The starting design was a nanobody that sat against an insect (Neoptera) cellular retinoic acid-binding protein 2-like protein, mainly through its CDR3 loop. All effects on binding described here, like the structures behind them, are predictions from a model and were not measured experimentally. Both chains are numbered sequentially, without an antibody numbering scheme.

Target: MASLVGNYQHVKNENLDEYFKVIGVPYIPRKMMSMTSPRLEISKAEDDKWSIRIITMMRTVELTFKIGEEFEESMPAGVTLKNVASLEEDGSLVIKSEGPNNTKVTRKYDLQDDQIILTMTHEESGIAAKRYFQKIP

Starting design: QVQLVESGGGLVQPRGSLRLSCAASGFLLSEFRTSWYRQAPGKEREMVSTISAGDGRTNYSDSVKGRFTISRDNAKNTVYLHMNSLKPEDTAVYYCNARYGLVSPWGQGTQVTVSS

Here is the predicted structure of the unmutated complex.
Amino acid sequence: MASLVGNYQHVKNENLDEYFKVIGVPYIPRKMMSMTSPRLEISKAEDDKWSIRIITMMRTVELTFKIGEEFEESMPAGVTLKNVASLEEDGSLVIKSEGPNNTKVTRKYDLQDDQIILTMTHEESGIAAKRYFQKIP
Amino acid sequence: QVQLVESGGGLVQPRGSLRLSCAASGFLLSEFRTSWYRQAPGKEREMVSTISAGDGRTNYSDSVKGRFTISRDNAKNTVYLHMNSLKPEDTAVYYCNARYGLVSPWGQGTQVTVSS
Repeated sequence: MASLVGNYQHVKNENLDEYFKVIGVPYIPRKMMSMTSPRLEISKAEDDKWSIRIITMMRTVELTFKIGEEFEESMPAGVTLKNVASLEEDGSLVIKSEGPNNTKVTRKYDLQDDQIILTMTHEESGIAAKRYFQKIP
Repeated sequence: QVQLVESGGGLVQPRGSLRLSCAASGFLLSEFRTSWYRQAPGKEREMVSTISAGDGRTNYSDSVKGRFTISRDNAKNTVYLHMNSLKPEDTAVYYCNARYGLVSPWGQGTQVTVSS
């Protein structure tokens, strides 16, 4: 079974603007965010500590976590998410997130052939978006 | 079109004061975290001050704390850096940056020179 560990380059999005809208991202920032084309770097240490790095020319944003252990994530506008990551039997990585005002979102990283498909779902509305990342050396 | 334009730089004597402006067009600074950075000749760009989106909480680097004040005027869509008690080591090009997640537009910079 292929591993999520690796480097990936953003290729395309599906429904990203509608997802950002429903989670409350203001109009201009969500248009600008939809235009980003980051590199995705996923690594796993021997102590089962995961790292997901989202890399652009000007910024790297990093999540570090262990499966099953709650971790915090700083979001724009001072929002903090409380996250728990799990591995599914099919090898996908799922991060379930809870923010203020009972906001619940799920991020699922699926490896299909040589692509990661990131599905982001706003739980209450069912609105979901996808970002596609192609594996690179 | 998204743009940040810094202004207000110039030549100033030590212990003098200066106010820099960062005016945004095409987006609202109240929705972005806005920061001032500076870069002296031969040095890496360093953070000077930040102001949060929304509630406007501020932070400062140790080198400027107590001397510099960042503020935002939402009606003018402009962020200011009020610089007091200026020192020669404050000489640098000052840059404005706005940030929302992975989106981070920059201005072109304004020169501040503190002469002895």

In CDR3, Tyr100 lay against target Val25, Pro26, Pro29, Met33 and Pro76, while Leu102 reached the target's strand residues Ile54, Thr56 and Val61. Gly101 made a backbone hydrogen bond to target Arg59, and Arg99 lay close to that same positive charge. The target's helical Met32 was covered by Val103, Pro105 and framework Val2. From CDR1, Phe27 touched target Ile28, Glu31 met target Pro26, and Phe32 rested on target Pro29 and Met32.

The first design, Glu31Asp/Val103Ile, decreased predicted affinity. It shortened the CDR1 acid beside target Pro26 and added a carbon to the CDR3 side chain on target Met32 and Met33. The model could not place this variant with confidence, and the old contacts do not explain why such conservative changes fared poorly.

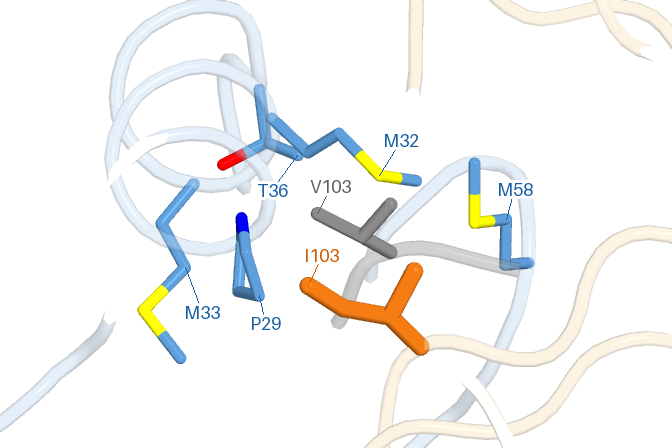
Val103Ile near target Met32 and Met33, with the old side chain in gray, the new one in orange and target residues in blue. In every panel, a dashed line is a polar contact in that particular model; a bond that most other predictions lack is treated as absent in the text.

Arg99Gly/Leu102Phe/Pro105Leu was expected to be a weaker binder than the starting design, and its position on the target was uncertain. Glycine removed the charge facing target Arg59, but glycine and the loss of proline could both loosen CDR3. Phenylalanine may also have been too broad for the leucine's place against target Ile54, Thr56 and Val61.

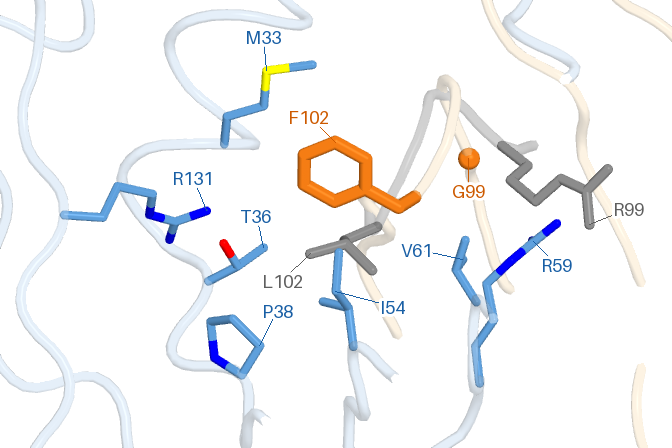
Leu102Phe and Arg99Gly, with target Ile54, Arg59 and Val61.

With Gly101Gln/Leu102Asn, predicted affinity fell, and no reliable complex emerged. Glutamine could in principle keep the backbone hydrogen bond to target Arg59. Asparagine, however, put a polar amide where leucine had covered target Ile54 and Val61. Burying an amide without hydrogen-bond partners is costly, which may account for the result.

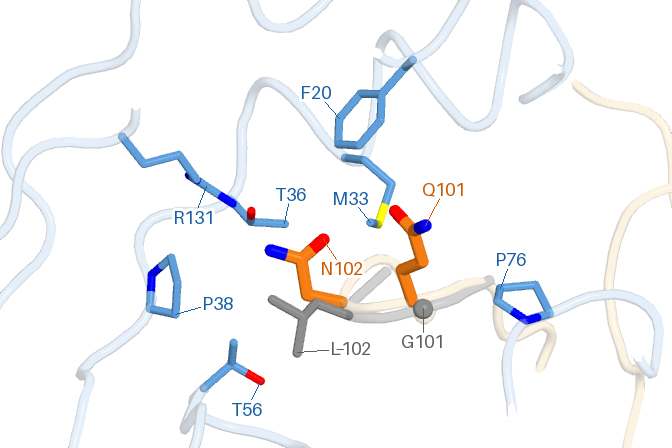
Leu102Asn and Gly101Gln overlaid on the earlier pose, near target Met33, Thr56 and Pro76.

Arg57Lys/Gly101Asp/Val103Pro also lowered predicted affinity. Arg57, in CDR2, had no consistent contact to lose, so the CDR3 changes were the likelier cause. Aspartate brought a charge into largely nonpolar surroundings, and proline restricted the backbone where valine had met target Met32 and Met33. No dependable pose was available to test either idea.

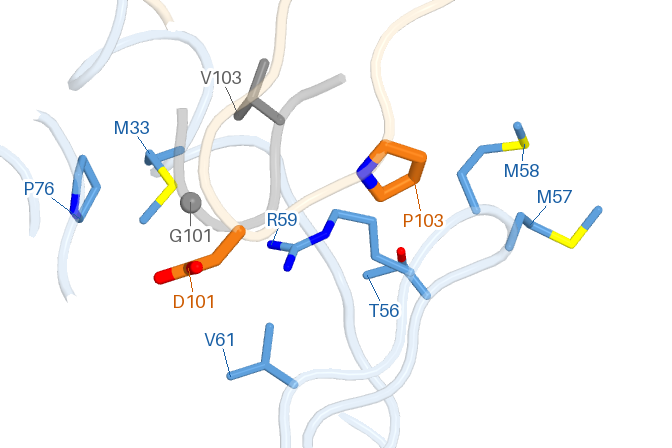
Val103Pro and Gly101Asp overlaid on the earlier pose, near target Met33, Met58 and Arg59.

The design carrying Phe27Met/Ala53Gly/Gly101Arg was expected to bind more weakly, and the model found no convincing placement for it. Methionine replaced the ring on target Ile28, while Ala53 in CDR2 had made no regular contact. Arginine added a positive charge at a position bonded to target Arg59, with the binder's own Arg99 nearby, so repulsion was plausible.

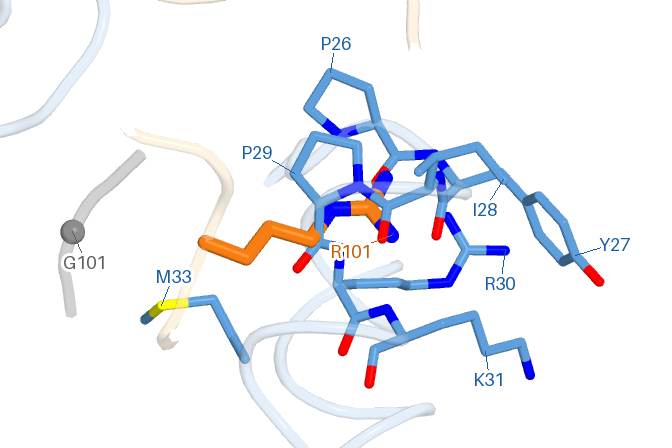
Gly101Arg overlaid on the earlier pose, with target Pro29, Arg30 and Met33.

Gly101Phe/Val103Ile increased predicted affinity and became the working design. Phe101 kept the backbone hydrogen bond to target Arg59 and added a ring against target Met33 and Val61. Ile103 stayed on target Met32 and Met33, although Pro105 lost touch with that Met32. The ring probably filled nonpolar space that glycine had left empty and that the polar replacements had suited poorly. The changes came together, however, so neither can take sole credit.

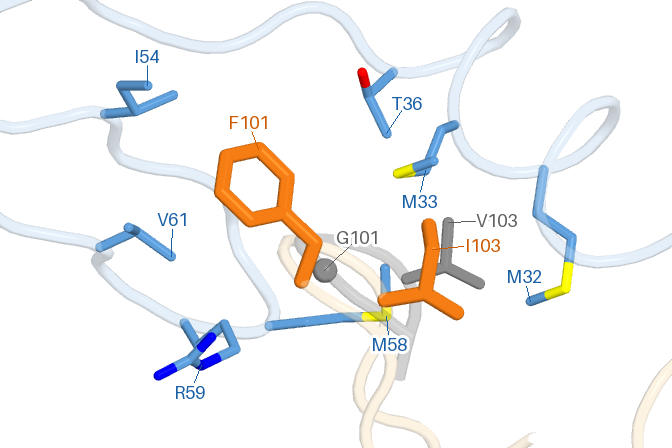
Gly101Phe and Val103Ile, with target Met32, Met33, Arg59 and Val61.

Phe32Tyr/Tyr100Asp/Leu102Gly brought a large decrease in predicted affinity relative to this working design. Aspartate replaced the broad ring spanning target Val25, Pro26, Pro29, Met33 and Pro76, and glycine removed the side chain that reached the target's strands. Those losses probably mattered more than the hydroxyl added beside target Pro29, though the resulting pose was too uncertain to tell.

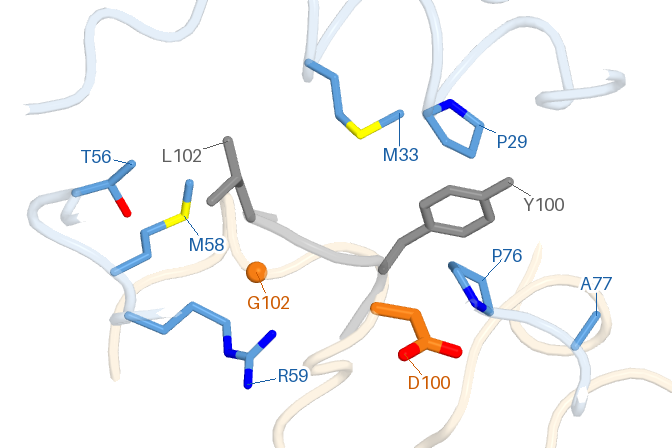
Tyr100Asp and Leu102Gly overlaid on the earlier pose, near target Pro29, Met33, Thr56 and Pro76.

Phe32Leu/Tyr100Ser/Leu102Tyr was expected to be a much weaker binder and had no well-defined pose. It removed the rings at positions 32 and 100, both of which had lain on target Pro29. Aromatic faces pack well against proline, and serine could cover little of that surface. Tyrosine at 102 may also have crowded target Ile54, Thr56 and Val61.

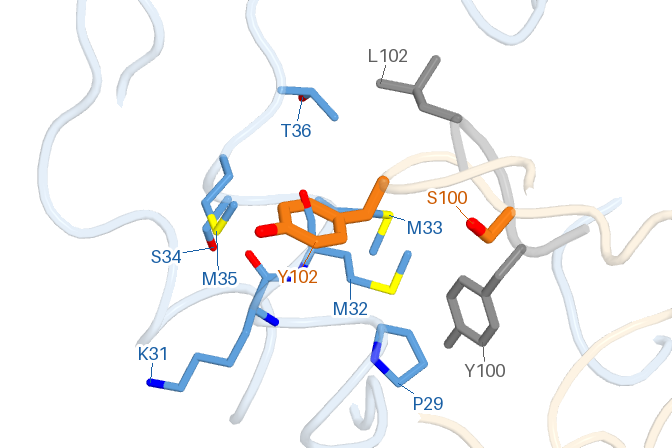
Leu102Tyr and Tyr100Ser overlaid on the earlier pose, with target Pro29, Met32, Met33 and Thr36.

Predicted affinity rose with Phe27Ile/Glu31Asp, and both CDR1 changes were carried forward. In the working design Phe27 had only grazed target Ile28, whereas Ile27 packed against both Ile28 and Met32 of the target helix. Asp31 kept the contact with target Pro26 and added target Pro29. The more compact side chains may have let CDR1 settle closer. Glu31Asp and Val103Ile, unsuccessful as a pair in the first design, were now both present, showing that a change's value can depend on its neighbors.

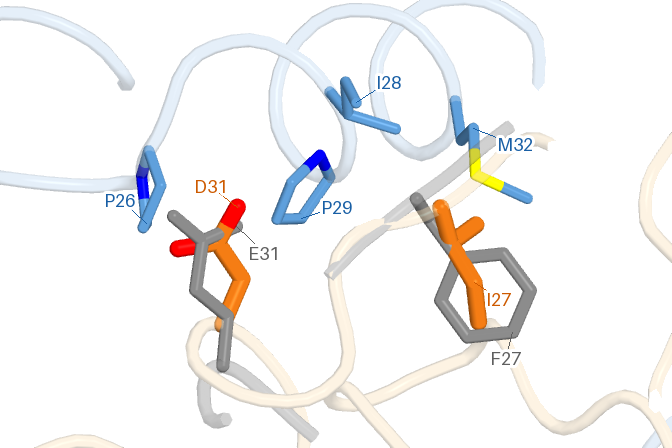
Glu31Asp and Phe27Ile, with target Pro26, Ile28, Pro29 and Met32.

Exchanging two CDR3 side chains, Phe101Ile/Ile103Phe, sharply decreased predicted affinity and left the complex unresolved. The loop's composition was unchanged, so hydrophobicity alone was evidently not enough. Isoleucine may have failed to match the ring's reach to target Met33 and Val61, or phenylalanine may have fitted poorly over target Met32 and Met33.

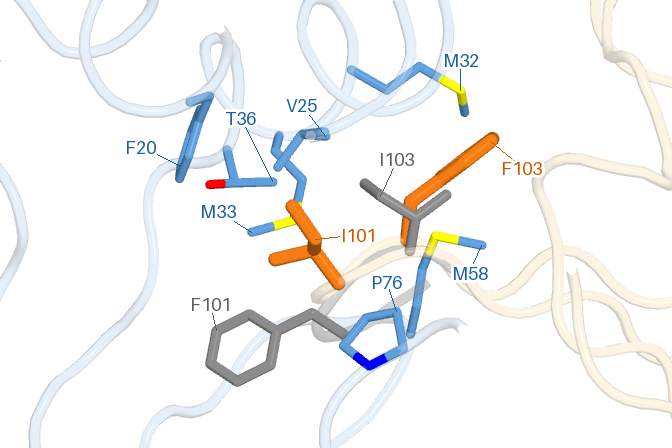
Phe101Ile and Ile103Phe overlaid on the earlier pose, near target Met32, Met33 and Pro76.

Asp31Pro/Phe101Met was likewise expected to bind far more weakly. Proline could have distorted CDR1 where it met target Pro26 and Pro29, and methionine offered a flexible chain in place of the flat ring on target Met33 and Val61. Without a trustworthy pose, the two effects could not be separated.

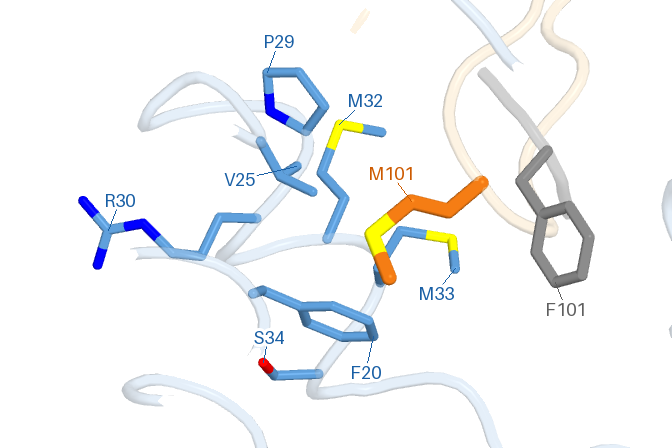
Phe101Met overlaid on the earlier pose, with target Val25, Pro29 and Met33.

For Tyr100Ser/Ser104Asp, predicted affinity dropped steeply and the binder's placement was unclear. Ser104 had touched target Arg59, so an acid there might have paired with it. Any such benefit was apparently outweighed, most plausibly by losing the tyrosine on target Val25, Pro26, Pro29 and Pro76.

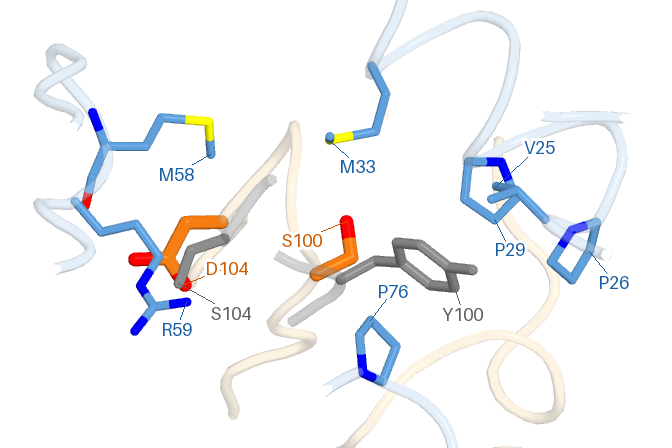
Tyr100Ser and Ser104Asp overlaid on the earlier pose, near target Val25, Pro26, Pro29, Arg59 and Pro76.

Asp55Ser/Arg99Glu/Pro105Phe was expected to be a stronger binder and became the new working design. Glu99 formed a salt bridge with target Arg59, replacing a pairing of like charges. In CDR2, Ser55 hydrogen-bonded to the backbone of target Ala77, where aspartate had made no lasting contact. Phe105 lay on target Met32, whereas proline had by then been touching target Met58.

The effects spread beyond the changed positions. Arg33 in CDR1 now packed on target Pro76 and hydrogen-bonded to the backbone of target Met75, though it also came near the positive charge of target Arg59. Ile27 lost its contacts with the target helix. The charge reversal offered the clearest chemical explanation for the gain, but it was not tested alone.

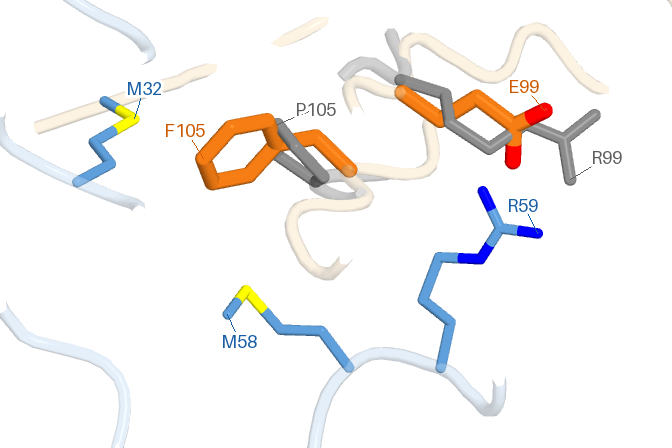
Arg99Glu and Pro105Phe, with target Met32, Met58 and Arg59.

Arg33Lys/Ser52Tyr/Tyr100Arg greatly decreased predicted affinity, giving no credible pose. Lysine kept the charge but lacked the guanidinium group that may have supported the bond to target Met75. Tyrosine added bulk where Ser52 of CDR2 already touched target Ala77, and arginine put a charge on the nonpolar patch around target Pro26 and Pro29. Any of these could have contributed.

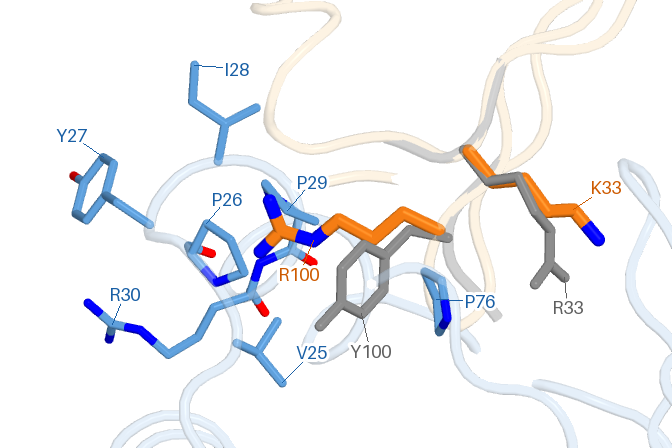
Tyr100Arg and Arg33Lys overlaid on the earlier pose, near target Val25, Pro26, Pro29 and Pro76.

A much weaker binder was also expected from Ile103Pro/Phe105Asn, which the model could not seat reliably. Ile103 had packed among target Met32, Met33 and Met58, with Phe105 also covering that Met32. Proline and a small polar amide probably left these methionines less well covered, and proline may have bent the loop as well.

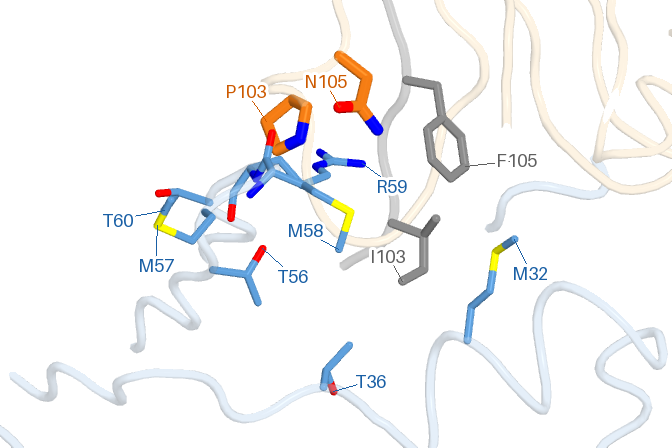
Ile103Pro and Phe105Asn overlaid on the earlier pose, with target Met32, Met58 and Arg59.

With Asp31Glu/Arg33Asn/Ile103Tyr, predicted affinity decreased substantially, and the pose was again in doubt. Glutamate restored the original residue beside target Pro26. Asparagine was probably too short to reproduce arginine's contacts with target Met75 and Pro76, while tyrosine, like phenylalanine earlier, may have been too bulky among the methionines at position 103.

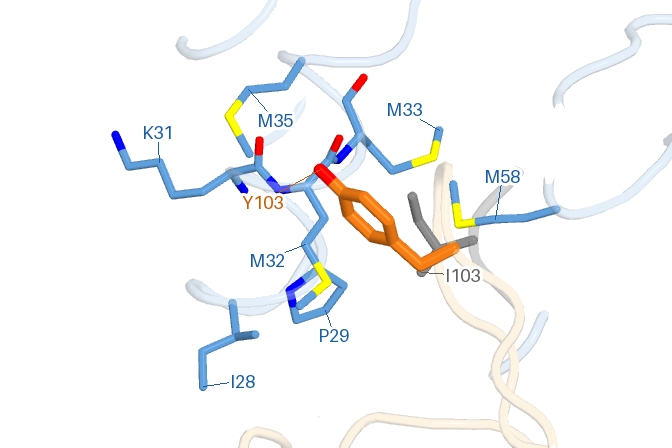
Ile103Tyr overlaid on the earlier pose, near target Met32, Met33 and Met58.

Arg57Ser/Phe101Gly was expected to bind much more weakly and yielded no secure pose. In the working design, Arg57 hydrogen-bonded to the backbone of target Gly78, and Phe101 lay against target Met33, Met75 and Pro76. Returning to glycine removed that packing, consistent with a useful role for the ring, but shortening Arg57 may have shared the blame.

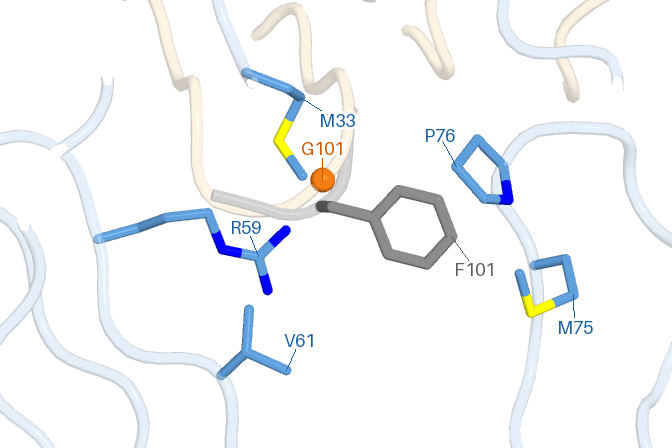
Phe101Gly overlaid on the earlier pose, with target Met33, Arg59, Met75 and Pro76.

Phe101Trp/Phe105Pro decreased predicted affinity, though the complex remained well defined. Trp101 kept the backbone bond to target Arg59 and the contacts with target Met33 and Pro76, trading target Met75 for Ile54 and Val61. Pro105 only brushed target Met58, while Val2 and Ile27 took up contact with target Met32, and Glu99 packed against target Arg59. Meanwhile Arg33 lost target Met75 and Pro76, and Ser52 lost target Ala77. The larger ring, the proline or both appeared to have shifted the binder away from this target loop.

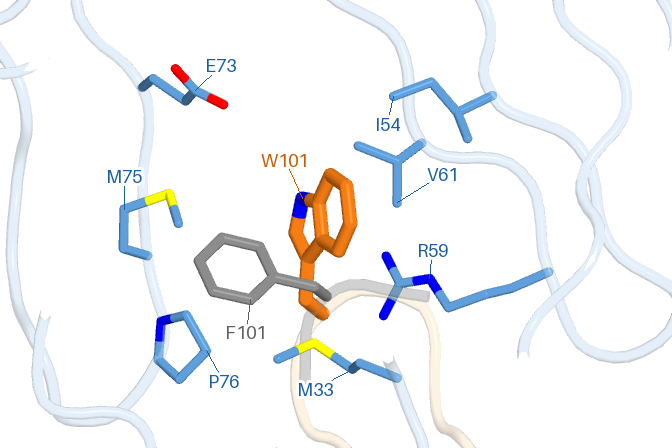
Phe101Trp, with target Met33, Ile54, Val61, Met75 and Pro76.

The best design overall therefore carried Phe27Ile/Glu31Asp/Asp55Ser/Arg99Glu/Gly101Phe/Val103Ile/Pro105Phe. Its interface was modelled with confidence, and it was expected to be a much stronger binder than the starting design.

Final design: QVQLVESGGGLVQPRGSLRLSCAASGILLSDFRTSWYRQAPGKEREMVSTISAGSGRTNYSDSVKGRFTISRDNAKNTVYLHMNSLKPEDTAVYYCNAEYFLISFWGQGTQVTVSS

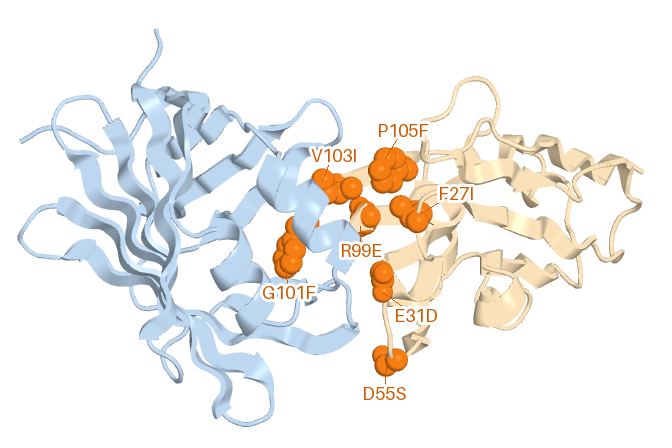
The final complex, with the target in pale blue, the binder in pale orange and side chains that differ from the start as orange spheres.

For this target, the predictions favored a hydrophobic CDR3 with a particular shape at each position. Tyr100 supplied an aromatic face for target Val25, Pro26, Pro29 and Pro76, and Phe101 another for target Met33, Met75 and Pro76. Leu102 reached target Met33, Thr36, Pro38, Ile54, Thr56 and Val61, while aliphatic Ile103 and aromatic Phe105 covered the surface around target Met32. Backbone hydrogen bonds from positions 101 and 102 to target Arg59 and Thr56 accompanied this packing.

Around that core, the predictions favored an acid at 99 facing target Arg59, with Asp31 and Phe32 against the target's Pro26–Pro29 stretch. Arg33, Ala53, Ser55 and Arg57 hydrogen-bonded along the target backbone from Met75 to Gly78, with room for a small Ser52 beside them. They disfavored designs with small or charged residues in place of Tyr100, polar residues at 101, any tested replacement of Leu102, or proline or an aromatic ring at 103. Because every design combined changes, these preferences are inferences from combinations.